# A nanobody against a stress-response A/B barrel protein

The starting design is a nanobody (VHH) that lies across a helical stretch and a neighboring strand of its target, a eukaryotic stress-response A/B barrel domain-containing protein. All structures and binding outcomes here are computed predictions, not measurements. Numbering is sequential along each chain, not an antibody scheme.

Target: MAIRHVVMFQFVETATATQRQAVRDGLRALKARIPEIKAIQCNHDAGLQPTGNFDFCATVDFESINDYKVYQTHADHQQLIAEAIKPILKARAAVQFELE

Starting design: QVKLQESGGGLVQPGGSLRLSCASSVPRFGVLDMGWYRQAPGKQRELVAGIFEFGMFLYADSVKGRFTISRDDAKNTVFLQMNSLTTEDTAVYYCNALVGEGPAQLDYWGQGTQVTVSS

In silico complex, binder last:
Amino acid sequence: MAIRHVVMFQFVETATATQRQAVRDGLRALKARIPEIKAIQCNHDAGLQPTGNFDFCATVDFESINDYKVYQTHADHQQLIAEAIKPILKARAAVQFELE
Amino acid sequence: QVKLQESGGGLVQPGGSLRLSCASSVPRFGVLDMGWYRQAPGKQRELVAGIFEFGMFLYADSVKGRFTISRDDAKNTVFLQMNSLTTEDTAVYYCNALVGEGPAQLDYWGQGTQVTVSS
């Protein structure tokens, strides 16, 4: 059963452009390090709405629930969360759903 | 409301030890991760040690072998044992927790406790 994981971040106002970019670069780099990732897209909010949006979104696709679970506990993913995301995180929201 | 209260900071000589604690007003089941970050003047806030989702313990490379994070689940308290301190450990130490309730998870920070390592 293929799974799409969607996560959104709101960053603290003091987050610098460099810190925000490190989140994007770090997530994209996981593709090469975690073979269970079948696809990943992530970027900053495009600024099309003046208020109310989250600042960042990532979508990550997996071929199975087990592959998703491997991603969740993967050391490189957890390191990125702890060192790049958490220092500037204000809020997180996520959903996972079956593809097709 | 969620409150995180740090204690145990202070002035210590190089090579000394300190033990920080952080008490949370949120029940253990509501806490997704909990840990310590630090910020020295003119620097960005950086990871020190954390207990993350799925039982993952993470430490910054600069503190491995010297610092130990632990948790008292009965009291919703995390501790940071800091040994072999150097002047490079001087910073404000912040307790942090990600708390989940409903569709979003919110990140909380304590007010910080100063650690100063000076001879």

On the helical side, the binder's CDR2 residues F52, F54, M56 and L58 cover target Q72, T73, Q78, A82 and K86, while framework Y37, L47 and W109 meet target A82, E83 and P87. CDR3 runs alongside the strand, with backbone hydrogen bonds from binder Q105 and D107 to target R92 and K90. Target K86 forms salt bridges with binder D33 and D107 and a hydrogen bond with N96, and target R92 pairs with binder E53.

Each variant is built on and compared with the reference, the best design up to that point.

## M56I

The swap M56I is made in CDR2, and the predicted outcome is an improvement in binding. Methionine rests against target Q78, and isoleucine keeps that contact while adding T73. A stiffer, branched side chain probably fits this helical surface more snugly. The variant becomes the reference.

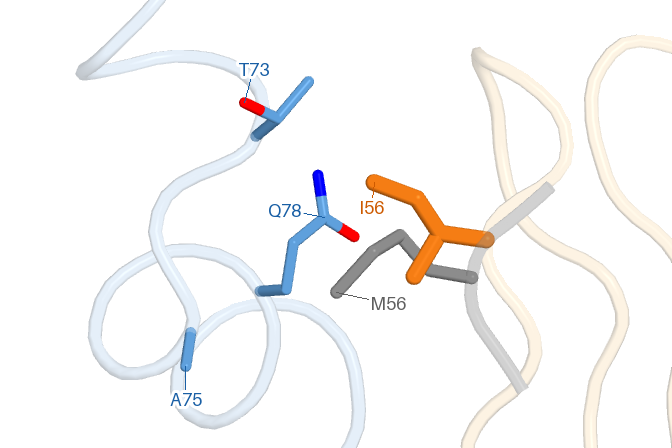
M56I near target T73, A75 and Q78, with the old side chain gray, the new one orange and target residues blue. The close-ups each come from a single predicted structure, whose polar contacts are dashed; some don't hold up in repeat predictions, and the text doesn't count them.

## F52W/L106W

With F52W/L106W, predicted association is strongly disfavored relative to the reference. In CDR2, W52 adds target Q78 and I81 to phenylalanine's contacts with A82 and K86. In CDR3, W106 reaches target K90 as well as A91. Yet binder L47 loses target E83, and binder W109 loses P87. The extra bulk may lever the framework away, though neither tryptophan can be singled out.

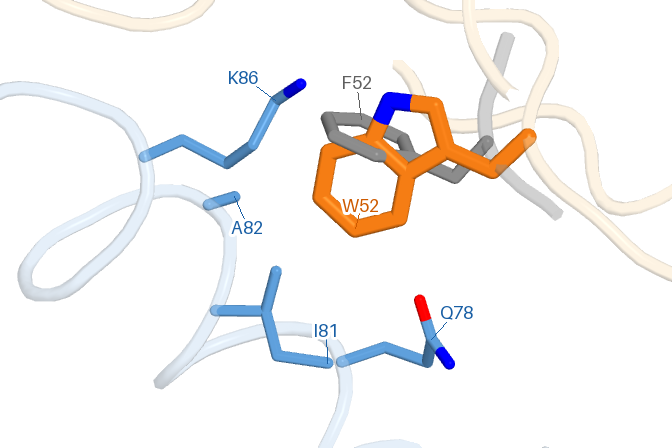
F52W with target Q78, I81, A82 and K86.

## Q105D

Q105D is predicted to strengthen binding. This CDR3 position keeps its backbone hydrogen bond to target R92, while the side-chain hydrogen bond becomes a salt bridge with added packing. Pairing a carboxylate with the arginine apparently outweighs the packing that binder Y37 loses against target A82. The reference now carries M56I/Q105D.

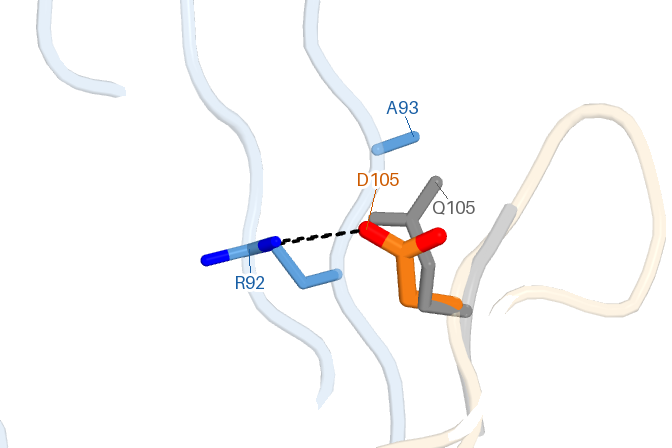
Q105D with target R92 and A93.

## F54P

Swapping in F54P brings a steep decline in predicted binding. The binder's phenylalanine lies against target Q72 and T73, and with proline the nanobody can no longer be placed reliably. Proline removes the aromatic face and restricts the CDR2 backbone, either of which could matter.

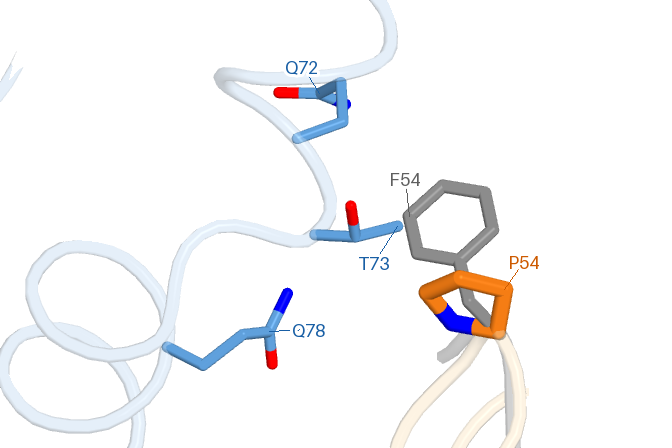
F54P, laid onto the earlier design's pose, with target Q72, T73 and Q78.

## F52N/F54R

For the binder carrying F52N/F54R, modelled association is far less favorable than for the reference. The rings that covered target A82, Q72 and T73 give way to polar side chains, and no dependable binding mode emerges. Lost nonpolar packing is a plausible cause, but the pair does not reveal each swap's share.

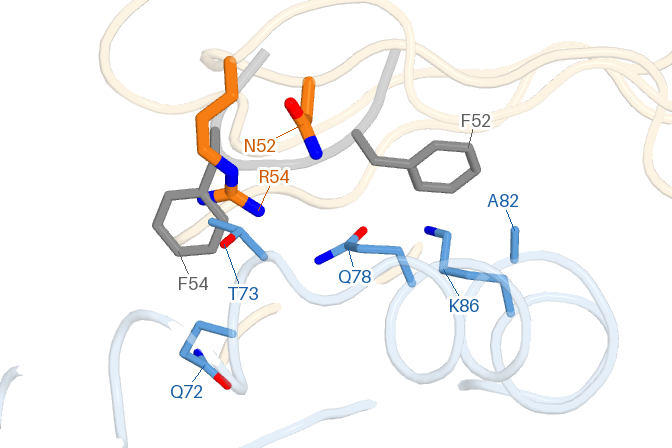
F52N/F54R, laid onto the earlier design's pose, with target Q72, T73, Q78, A82 and K86.

## A104Q

A104Q is predicted to leave binding essentially unchanged. This CDR3 alanine only grazes target R92 and A93. Glutamine also brushes A91 and the target's own F54, but forms nothing firm, and the reference keeps alanine.

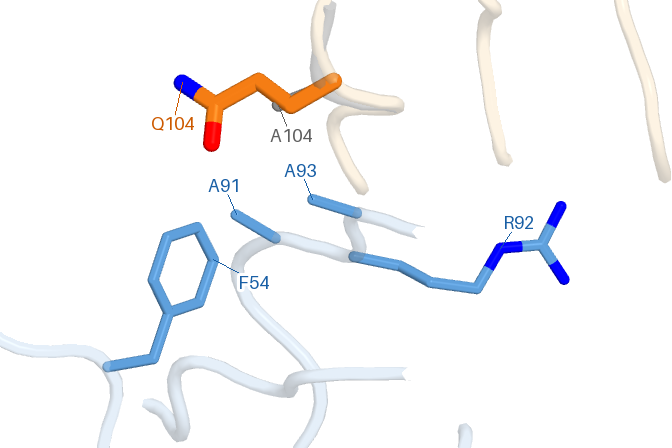
A104Q with target F54, A91, R92 and A93.

## F29S/D107S

The paired swaps F29S/D107S yield an improvement in predicted binding. Position 29, in CDR1, makes no lasting target contact as either residue. In CDR3, S107 gives up aspartate's salt bridge to target K86 and gains a hydrogen bond to the backbone of L89, keeping the packing against L89 and K90 and the backbone bond to K90. Binder D33 loses packing against K86 but retains its salt bridge.

With D33 still balancing the lysine, a small hydroxyl may suit position 107 better than another acid. F29S could also act indirectly, so the credit belongs to the pair. Both swaps join the reference.

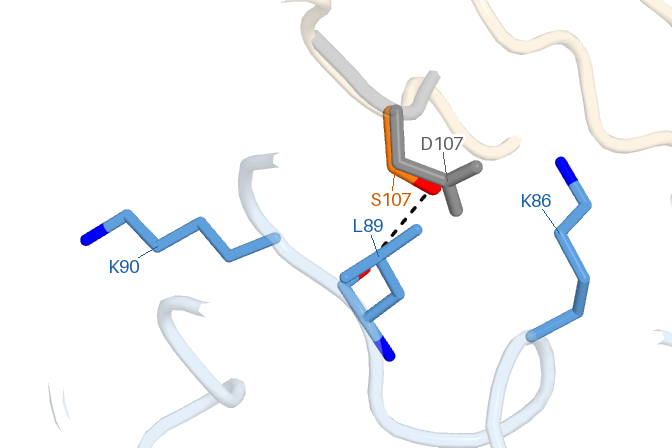
D107S with target K86, L89 and K90.

## F54R

With F54R alone, predicted association is heavily disfavored. The ring against target Q72 and T73 is gone, and the nanobody's placement becomes uncertain. Since proline fares similarly, the likely common cause is loss of the flat, nonpolar face.

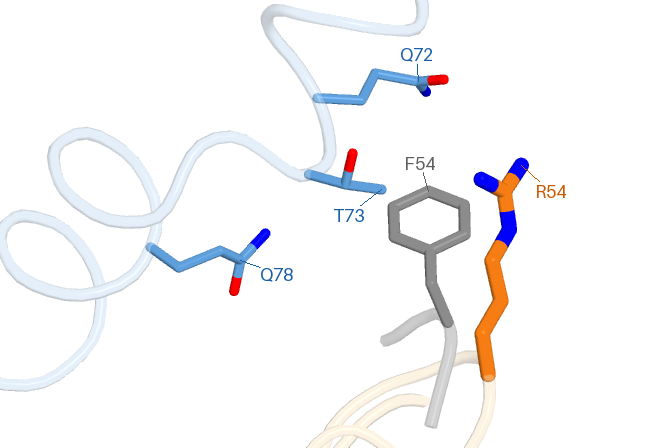
F54R, laid onto the earlier design's pose, with target Q72, T73 and Q78.

## F52D

F52D is predicted to weaken binding. Aspartate touches target Q78 in place of A82 and K86, and forms no salt bridge with the lysine. Binder I56 also loses target T73 and Q78, suggesting that the ring at 52 helps seat its CDR2 neighbors.

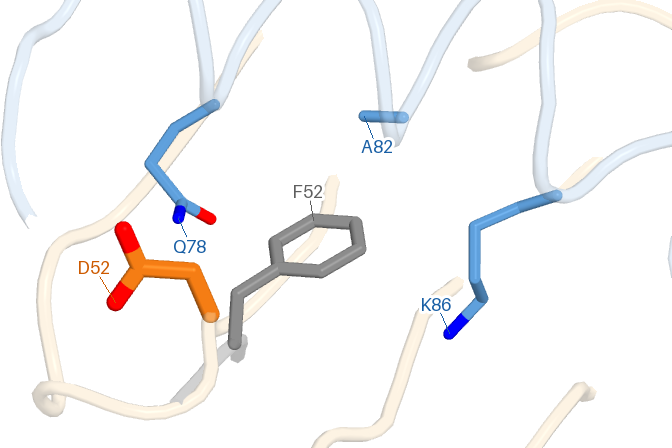
F52D with target Q78, A82 and K86.

## A104I

The swap A104I makes no real change to predicted binding. Like glutamine, isoleucine skims target F54 and A91 in addition to R92 and A93. The position seems too peripheral for polarity to matter much, and alanine stays.

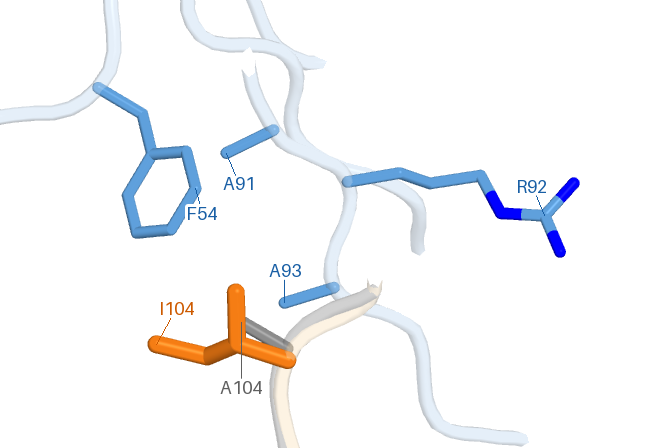
A104I with target F54, A91, R92 and A93.

## F52D/A104I

For F52D/A104I, computed association is less favorable than for the reference. D52 loses target A82 and K86 and hardly reaches Q78, while I104 stays in light contact with A91, R92 and A93. Binder I56 slips off target Q78, and binder S107 stops packing against L89. Given the single swaps, F52D probably accounts for the decline.

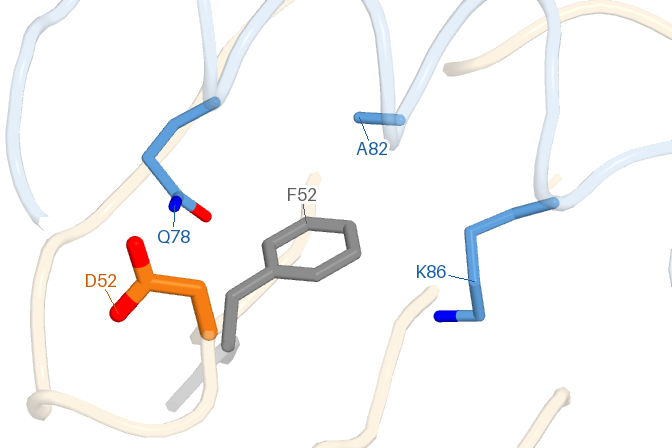
F52D, from the F52D/A104I variant, with target Q78, A82 and K86.

## D33I/A104Q

D33I/A104Q is predicted to weaken binding severely. Isoleucine cannot make the CDR1 aspartate's salt bridge to target K86, and the complex has no reliable geometry from which to read new contacts. A104Q was neutral on an earlier reference, which points to D33I. With serine at 107, it removes the lysine's remaining acidic partner.

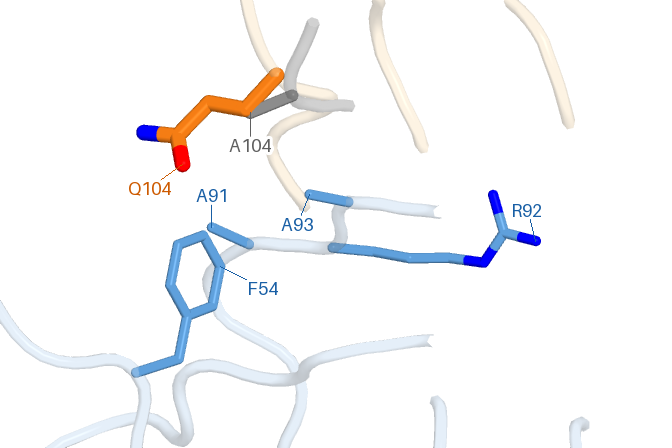
A104Q, from the D33I/A104Q variant, with target F54, A91, R92 and A93.

## L106V

Shortening the side chain with L106V produces no appreciable change in predicted binding. Leucine sits against target A91, whereas valine only brushes K90 and A91. That packing appears to contribute little, and the reference keeps leucine.

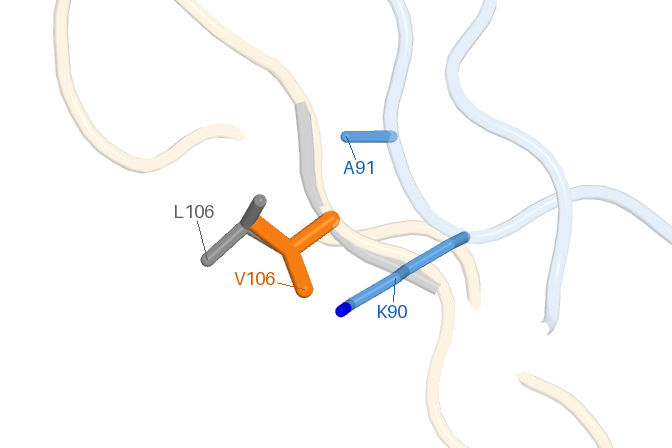
L106V with target K90 and A91.

## F54R/G55D

With F54R/G55D, predicted association is disfavored relative to the reference. Neither CDR2 residue holds on to the target, so the ring's contacts with Q72 and T73 go unreplaced. Binder D33 gains packing against target K86, but the binder loses the E53 salt bridge to R92, the N96 hydrogen bond to K86 and the framework Q44 contact with Q19. The decline is milder than for F54R alone, and the contacts do not say why.

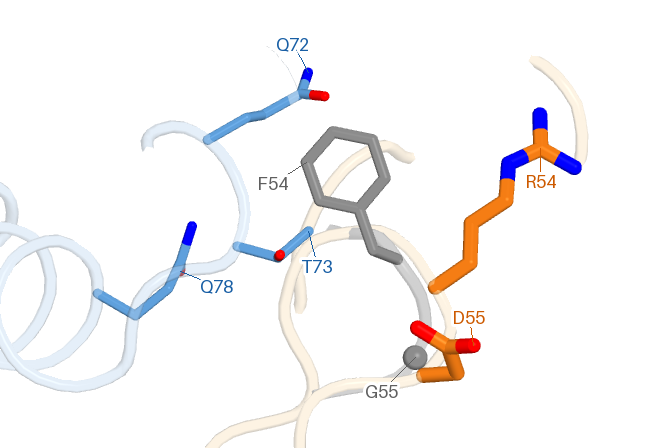
F54R/G55D with target Q72, T73 and Q78.

## L106Y

L106Y is predicted to leave binding about where it is. Tyrosine lies against target A91 just as leucine does, and its ring and hydroxyl find no new partner. Leucine is retained.

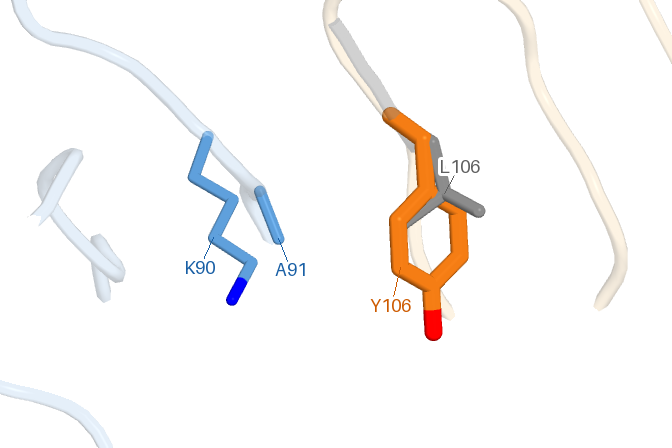
L106Y with target K90 and A91.

## P103L/D105G

The CDR3 swaps P103L/D105G bring a decline in predicted binding. Proline lightly touches target R92 and A93, and leucine grazes only A93. G105 preserves the backbone hydrogen bond to R92 but loses the salt bridge. That loss fits the earlier gain from Q105D, although removing a proline and adding a glycine could also loosen the loop.

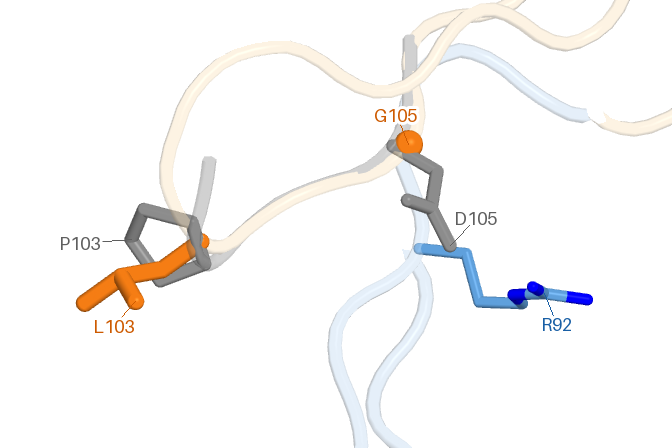
P103L/D105G with target R92.

## The resulting design

The best design carries F29S/M56I/Q105D/D107S. It is predicted to bind far better than the start, with a confidently modelled interface.

Final design: QVKLQESGGGLVQPGGSLRLSCASSVPRSGVLDMGWYRQAPGKQRELVAGIFEFGIFLYADSVKGRFTISRDDAKNTVFLQMNSLTTEDTAVYYCNALVGEGPADLSYWGQGTQVTVSS

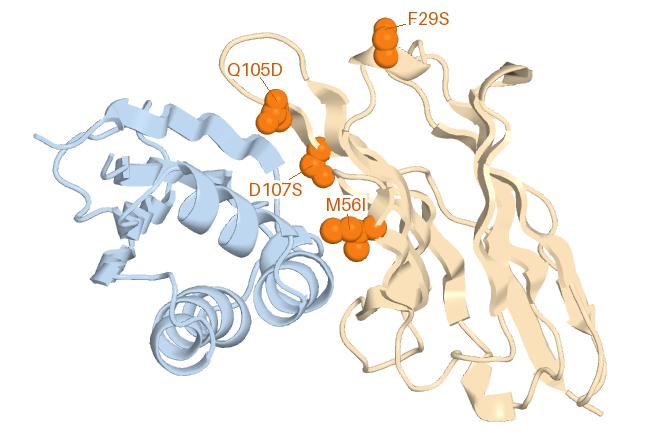
The final complex, with the target pale blue, the binder pale orange and side chains that differ from the start as orange spheres.

## What this target wants

Against the target's helical surface, the predictions favor nonpolar CDR2 side chains: phenylalanine at binder 52 over A82 and K86, phenylalanine at 54 over Q72 and T73, and isoleucine at 56 against T73 and Q78. Binder Y37, L47, L58 and W109 complete this face, though none was varied.

They also favor acidic partners for the target's basic residues, with binder D33 on K86 and binder E53 and D105 on R92. CDR3 should keep its backbone pairing with the target strand. Serine at binder 107, bonded to the L89 backbone, is favored at least in combination with F29S.

Binder 104 accepts alanine, glutamine or isoleucine, and 106 accepts leucine, valine or tyrosine, with little predicted difference. The changes to avoid are replacing either CDR2 phenylalanine with a polar or charged residue, putting proline at 54, crowding 52 and 106 with tryptophans together, and probably stripping the acid from 33 or 105.